# Refining an antibody Fv against a HIT domain protein

The target is a HIT domain-containing protein from Alphaproteobacteria.

Target sequence: MAFQLDPRLEADTVSLTQRGMIDIRMMRDARYHWLVLVPQIENAVEWFDLPDVAARALFTTAQESAQRLQALTRADKMNIAALGNMVAQLHVHVIARHIGDAAWPAPVWGVGDAGAFDAAGLKDRMTALRGIL

Starting Fv, numbered sequentially along each chain: VH: DVQLQESGPSLVKPSQTLSLTCSVTGDSINNRSVSWIRKFPGNRLEYMGYVSYEGLTFYNPSLKSRISITRDTSKNQYYLDLNSVTTEDTATYYCANVGLDYWGQGTLVTVSA VL: DIVLTQSPATLSVTPGNSVSLSCRASQSVRYRLHWYQQKSHESPRLLIKYVDELLSGIPSRFSGSGSGTDFTLSINSVETEDFGMYFCQQRSEELFTFGGGTKLEIK

Backbone model:
């Protein structure tokens, strides 16, 4: 069967664009500028499950999107992580971090509740992120 | 909204330990890091350090041998201990969140024999 | 340590006039430069983060500019409530440092 995005990733994110086989999405959490990169490779769970070309494409996309996201947001740090304990389908987070953001200095997981976007805020965020990707 | 309030003695003798408490209230604080900042006579501000909710610390190297910043998450309280004080430690002491967008009112501590 | 030098130390101004306050860093802090206001008997108040981003509730007569080592806080048409101390702060390194301040006072 063809690649299918995990339902939890689909529920928690919004599609922004694609770069080759890499689906570039944003997290539905207004507290952060937060990208989620999903290689559209069937049965990929770990990075080392990817064909060599896809693995390098994921790395290159993570590196480039992190640099561009830092420039857009003036982030103090970028966090890049692949965390699959709850959602096993391979996905890579690229998160702009600012001193004093909700979880600082901790990773964003397990800290408070996601911030809701209103419709205008979501549209503005999507436009800004698409403009750098 | 987050509110921070410093409390502790206003007078400390030289060579003793200055101990202050920051009490934090508000609906967004349980996972926030707290900083301590002091303002000397003459308006010089000095960042002293922070403690994260998880217990990670950073201390200003100039204070590292004398400073301890701790917390009690069950009370939403954060503590500053500064050992072996001298009159040069006389200052107004503030607690703030690590982003420094929320500050306590400050408490003046005088170190005098 | 990164040293921030603010000038002038004191600035006397008649309300309605505009002013600029200078902050110079001993090495580049890129865009990690912030501005605070402290009025008499009050705690410092963050006005501007990342050179030019006004915090919510800060009047638009305040603005920031600069990059690297040279930064400016501008106040267009100073109001009586604006008198007090102004500090710059860098967060380029884990040790935050503040400038010595500029006192804005009535002429």

All structures and binding outcomes here are computed predictions, and none comes from an experiment.

## The third CDR loops

Design 1 makes three swaps: VH Val98Leu, VH Gly99Pro and VL Glu53Gln. VH Val98 rests against target Trp104, VH Gly99 grazes target Ile99 and Gly100, and VL Glu53 forms a salt bridge with target Arg74. The swaps are predicted to leave the Fv about as good a binder, so the start remains the running best.

The leucine adds contacts with target Ile99 and Gly100, the proline settles against target Gly100, and VH Asn31 reaches target Asp101. The neutral glutamine, however, gives up the salt bridge. Better packing may offset the lost charge pair.

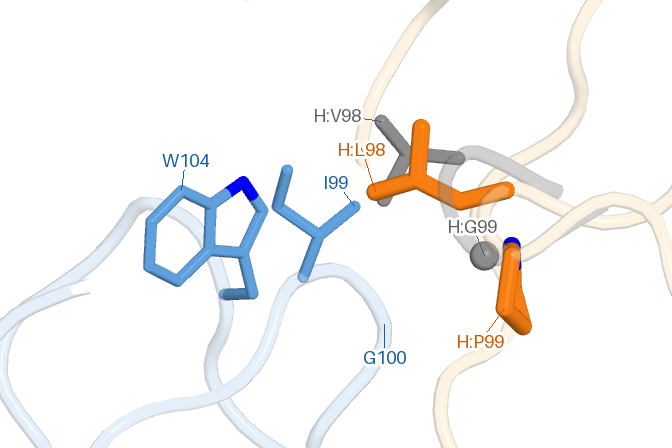
VH Val98Leu and VH Gly99Pro, with old side chains in gray, new ones in orange, and target Ile99, Gly100 and Trp104 in blue. These views use one predicted model apiece and draw its polar contacts as dashes; the text goes by what most predictions agree on, which may be fewer bonds.

Design 2 carries VL Glu93Val, replacing a glutamate that has no lasting contact with the target. The predicted effect is that binding gets stronger, and this becomes the running best. The valine makes no lasting contact either, so the contacts do not explain the gain.

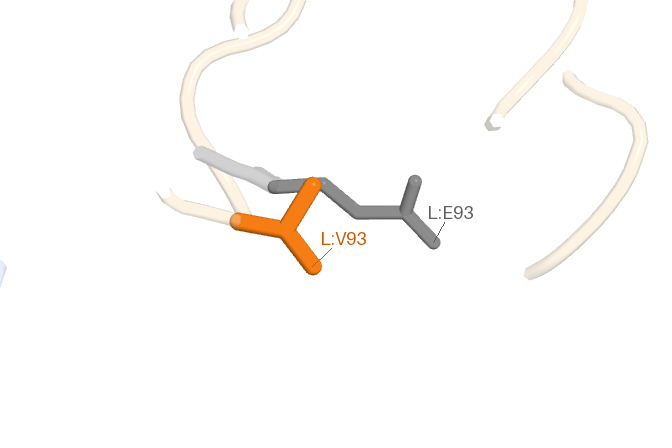
VL Glu93Val, with no target residue near enough to draw.

## Contacts around target Asp76 and Trp104

Design 3 combines VH Asn31Val, VL Arg32Tyr and VL Tyr50Phe. The asparagine hydrogen-bonds to the target backbone at Asp101, Ala102 and Trp104. The arginine forms a salt bridge with target Asp76, to which VL Tyr50 also hydrogen-bonds. With these swaps, predicted affinity falls sharply. No reliable binding orientation emerges. Each swap removes a polar group that was in use, a plausible cause, though their effects cannot be separated.

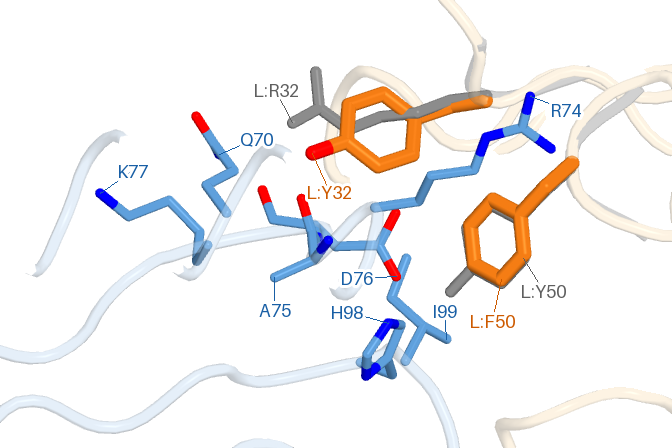
VL Tyr50Phe and VL Arg32Tyr, overlaid on the earlier pose near target Arg74, Ala75, Asp76 and His98.

Design 4 introduces VH Phe58Lys, VH Val98Leu and VL Ser92Thr. Of the old residues, only the valine consistently touches the target, at Trp104. The modelled interaction benefits, and all three swaps pass into the running best.

The leucine spans target Gly100 and Trp104, the threonine brushes target Ile99, and the lysine finds no stable partner. Elsewhere, VL Val93 now meets target Trp104 and VH Leu56 meets target Pro105, while VH Asn31 and VL Arg32 each lose a hydrogen bond to the target backbone. The longer leucine may fill the space beside the tryptophan better, but it is not tested alone, and design 1 contains it without a net gain.

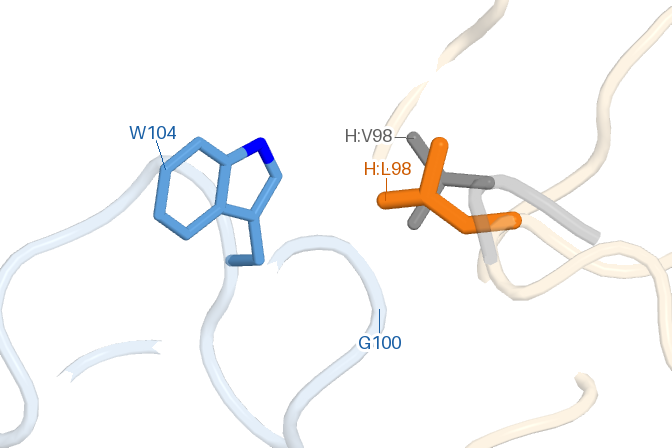
VH Val98Leu beside target Gly100 and Trp104.

## The second CDR loops and their neighbours

Design 5 replaces three tyrosines through VH Tyr50His, VL Tyr31Phe and VL Tyr50Met. VH Tyr50 leans on target Pro105, VL Tyr31 covers target Arg74 and hydrogen-bonds to the backbone of Ala75, and VL Tyr50 lies across target Arg74, Asp76 and His98. Against the running best, the computed outcome is strongly negative for binding. The variant cannot be placed on the target with confidence, perhaps because ring packing and hydroxyl groups are lost together.

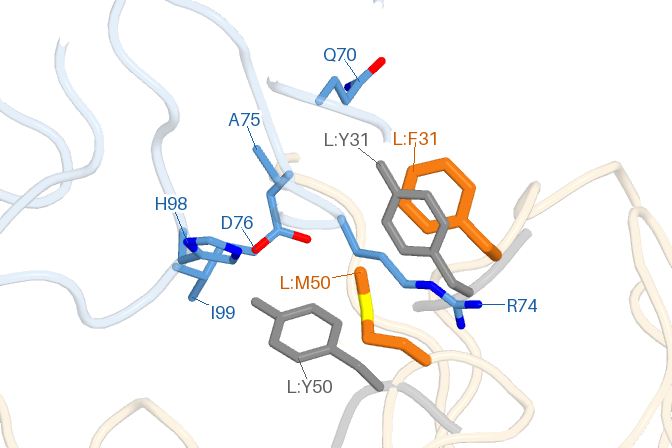
VL Tyr50Met and VL Tyr31Phe with target Arg74, Ala75, Asp76 and His98.

Design 6 makes VH Asn30Tyr, VH Tyr50Arg, VH Glu54Gly and VL Asp52Glu. VH Asn30 and VH Glu54 skim target Ala102 and Val111, respectively, while VH Tyr50 contacts target Pro105 and VL Asp52 pairs with target Arg74. The swaps are expected to leave the Fv a much weaker binder. Its position on the target is uncertain, so no contact can be singled out as the cause.

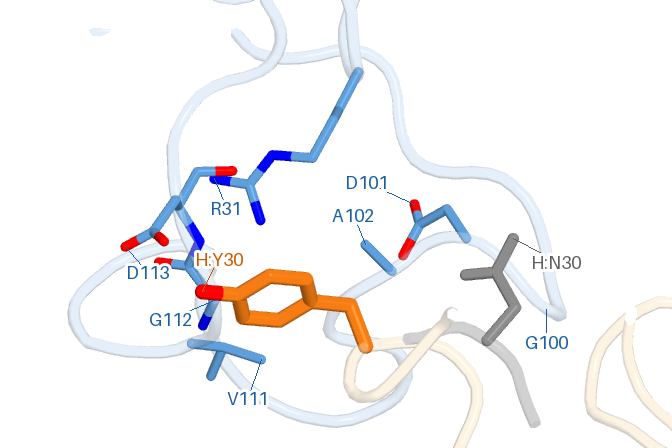
VH Asn30Tyr, overlaid on the earlier pose near target Asp101, Ala102 and Val111.

Design 7 carries only VH Leu56Pro, where the leucine lies against target Pro105 and Ala106. The predicted effect is that binding gets neither appreciably stronger nor weaker, and the swap is not kept. The proline has no persistent target contact, which suggests that the leucine's packing contributes little.

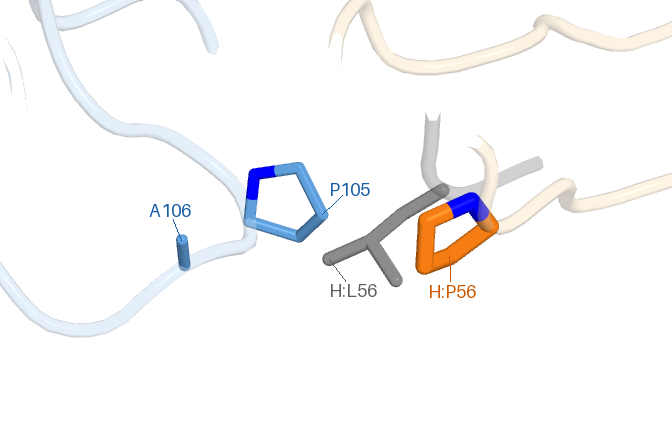
VH Leu56Pro beside target Pro105 and Ala106.

Design 8 combines VH Gly99Val, VL Tyr31Asp and VL Tyr50Phe. The glycine just reaches target Gly100, while the two tyrosines hydrogen-bond to target Ala75 and Asp76, respectively. With these swaps, computed affinity falls steeply.

The valine contacts target Ile99. The new aspartate forms a salt bridge with target Arg74, but VL Asp52 loses its own, and VL Arg32 comes close to that positive charge. The phenylalanine retains only packing against target Arg74. Exchanging one salt bridge for another probably cannot repay the lost tyrosine contacts and the added repulsion.

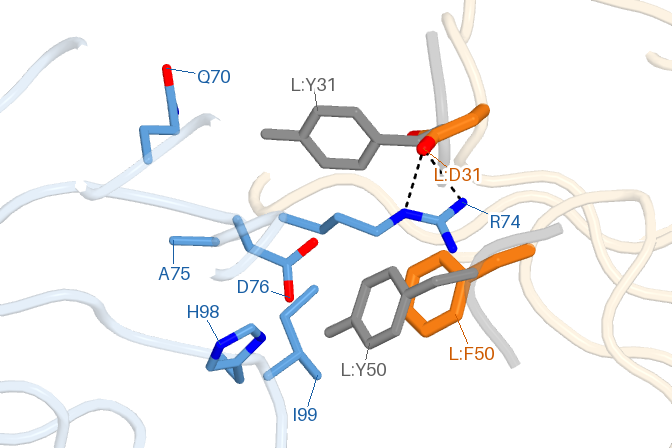
VL Tyr50Phe and VL Tyr31Asp with target Arg74, Ala75, Asp76 and His98.

Design 9 isolates VL Tyr50Met. The tyrosine touches target Arg74, Asp76 and His98, with hydrogen bonds to the first two. The predicted interaction suffers greatly, and no dependable bound arrangement is found. Flexible methionine offers neither a flat ring nor a hydroxyl, so hydrophobic bulk alone seems insufficient on this polar patch.

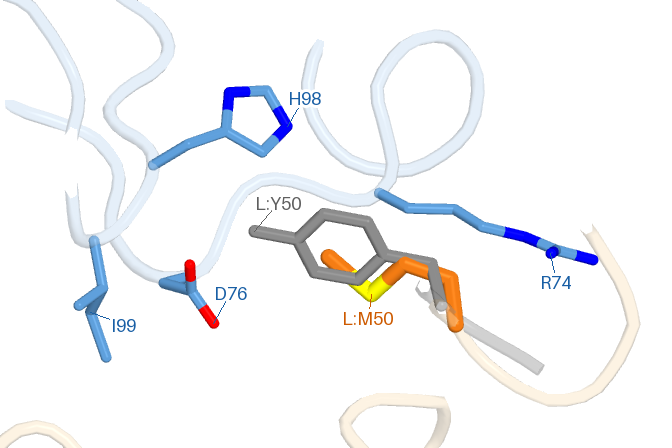
VL Tyr50Met with target Arg74, Asp76, His98 and Ile99.

## The first CDR loops and surrounding contacts

Design 10 makes VH Tyr50Arg, VH Ser52Val, VH Leu98Val and VL Tyr31Gln. The three old VH residues lie around target Trp104 and Pro105, with the serine only in glancing contact, and VL Tyr31 engages target Arg74 and Ala75. Compared with the running best, the computed result is heavily negative for binding. The model gives no trustworthy complex. Disturbing packing in both chains at once may be responsible.

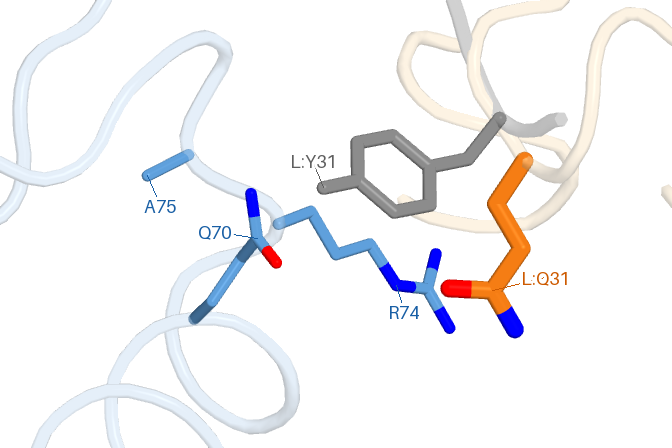
VL Tyr31Gln beside target Gln70, Arg74 and Ala75.

Design 11 brings together VL Tyr31Arg, VL Arg32Gly and VL Arg91Lys. The tyrosine rests on target Arg74 and Ala75, VL Arg32 bonds to both the backbone and the carboxylate of target Asp76, and VL Arg91 grazes target Asp76 and Ile99. These swaps are predicted to leave a far weaker binder, with no well-defined placement. An arginine at VL 31 could repel target Arg74, and a glycine at VL 32 has no side chain with which to reach target Asp76.

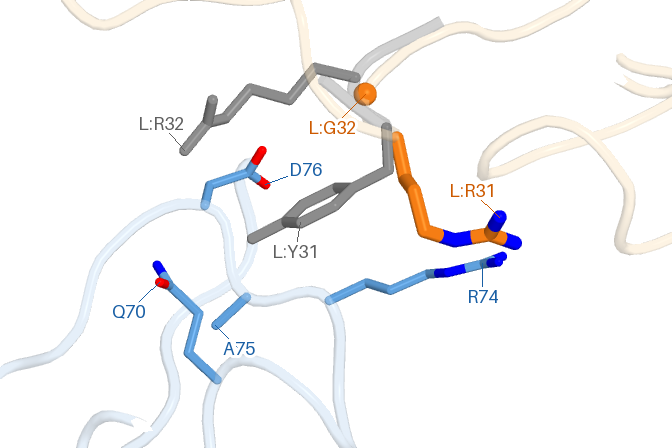
VL Tyr31Arg and VL Arg32Gly, overlaid on the earlier pose near target Gln70, Arg74, Ala75 and Asp76.

Design 12 combines VH Tyr53Ser, VH Leu56Thr, VH Gly99Pro and VL Arg32Lys. The tyrosine has no regular target partner, the leucine touches target Pro105 and Ala106, the glycine skims target Gly100, and the arginine pairs with target Asp76. The expected effect is that binding gets stronger, and all four swaps join the running best.

The lysine lies against target Asp76 and keeps the hydrogen bond to its backbone, though not the salt bridge. The threonine contacts target Pro105, the proline brushes target Ile99 and Gly100, and the serine stays unengaged. VH Asn31 regains its bond to the backbone of target Trp104, and VH Ser52 takes over from VH Tyr50 at target Pro105. The VH loops may sit better as a whole, but no single swap can take the credit.

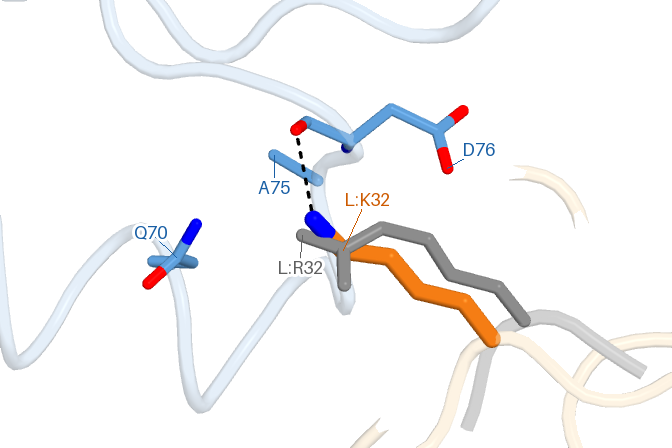
VL Arg32Lys beside target Gln70, Ala75 and Asp76.

Design 13 introduces VH Asn30Ile, VH Asn31Val and VL Asp52Trp. Both asparagines touch target Ala102, VH Asn31 hydrogen-bonds to the target backbone at Asp101 and Trp104, and the aspartate pairs with target Arg74. With these swaps, modelled affinity drops a long way, and the bound geometry is unresolved. The hydrophobic replacements probably fail because they cannot reproduce those hydrogen bonds or the charge pair.

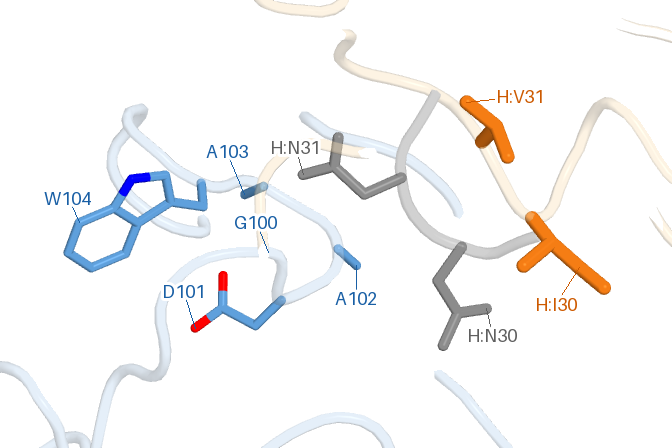
VH Asn31Val and VH Asn30Ile, overlaid on the earlier pose along target Gly100 to Trp104.

## The VL surface facing target Arg74 to Asp76

Design 14 makes the single swap VL Tyr50Thr, again replacing the ring that spans target Arg74, Asp76 and His98. The predicted interaction suffers. The threonine touches and hydrogen-bonds to target Arg74 but misses the other two residues, and VL Glu53 loses its salt bridge. A hydroxyl on a short side chain apparently cannot substitute for the reach of tyrosine.

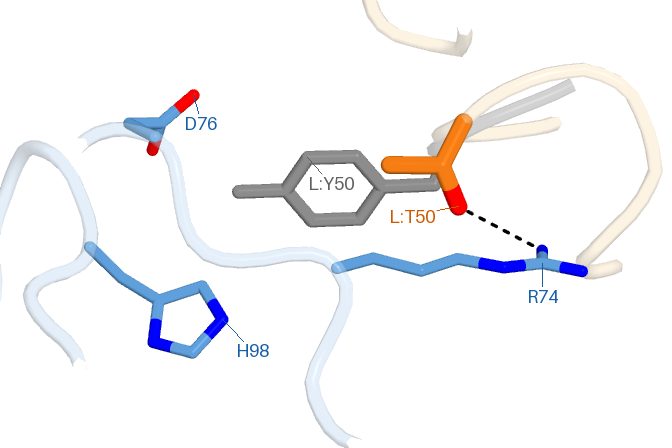
VL Tyr50Thr with target Arg74, Asp76 and His98.

Design 15 combines VL Tyr31Thr, VL Lys32His and VL Arg91Tyr. VL Tyr31 covers target Arg74 and hydrogen-bonds to target Gln70 and Ala75, the lysine bonds to the backbone of target Asp76, and the arginine lightly touches target Asp76 and Ile99. Against the running best, the computed outcome is markedly negative for binding.

The histidine bonds to the backbone of target Ala75 and the new tyrosine rests on target Asp76 and Ile99, but the threonine hardly reaches target Arg74. VH Ser52 and VL Val93 also lose their packing on target Pro105 and Trp104, respectively. These losses, with those at VL 31, seem to outweigh the new contacts.

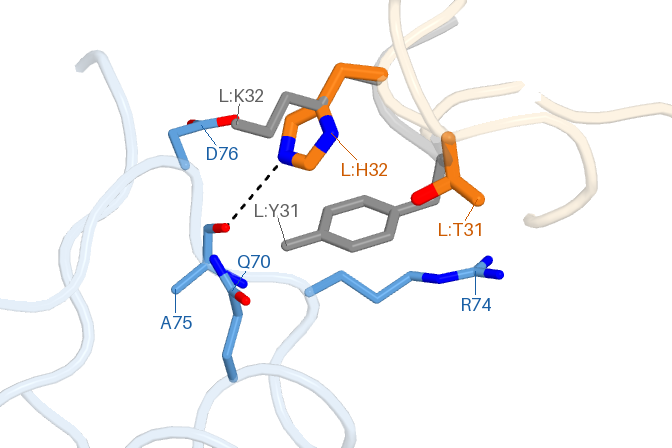
VL Lys32His and VL Tyr31Thr with target Gln70, Arg74, Ala75 and Asp76.

## The complete interface

The overall best is design 12, which accumulates VH Tyr53Ser, Leu56Thr, Phe58Lys, Val98Leu and Gly99Pro, along with VL Arg32Lys, Ser92Thr and Glu93Val. It is predicted to bind far better than the start, although confidence in its modelled interface is only moderate.

Final sequence: VH: DVQLQESGPSLVKPSQTLSLTCSVTGDSINNRSVSWIRKFPGNRLEYMGYVSSEGTTKYNPSLKSRISITRDTSKNQYYLDLNSVTTEDTATYYCANLPLDYWGQGTLVTVSA VL: DIVLTQSPATLSVTPGNSVSLSCRASQSVRYKLHWYQQKSHESPRLLIKYVDELLSGIPSRFSGSGSGTDFTLSINSVETEDFGMYFCQQRTVELFTFGGGTKLEIK

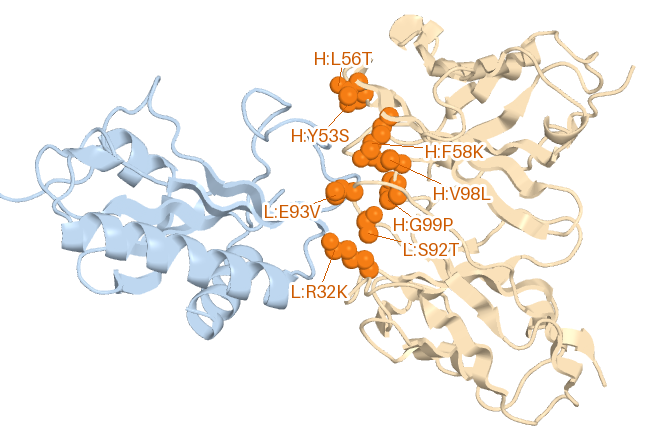
The final complex, with the target in pale blue, the Fv in pale orange, and side chains that differ from the start as orange spheres.

Around target Arg74 to Asp76, the predictions favor aromatic rings that can also hydrogen-bond, flanked by complementary charges. Tyrosine at VL 50 has the clearest support, since methionine and threonine each weaken predicted binding on their own. Evidence from combined swaps points to tyrosine at VL 31, lysine or arginine at VL 32, and acidic residues at VL 52 and, less firmly, VL 53.

Along the target loop from Ile99 to Pro105, the predictions favor asparagine at VH 31 to bond with the backbone, and hydrophobic residues at VH 98, VL 93 and VL 96 around target Ile99 and Trp104, although VL Phe96 is never varied. VH 56 appears tolerant of change. The swaps to avoid, on this evidence, are those that strip rings or hydroxyls from the two VL tyrosines, or that replace several polar contacts with hydrophobic side chains.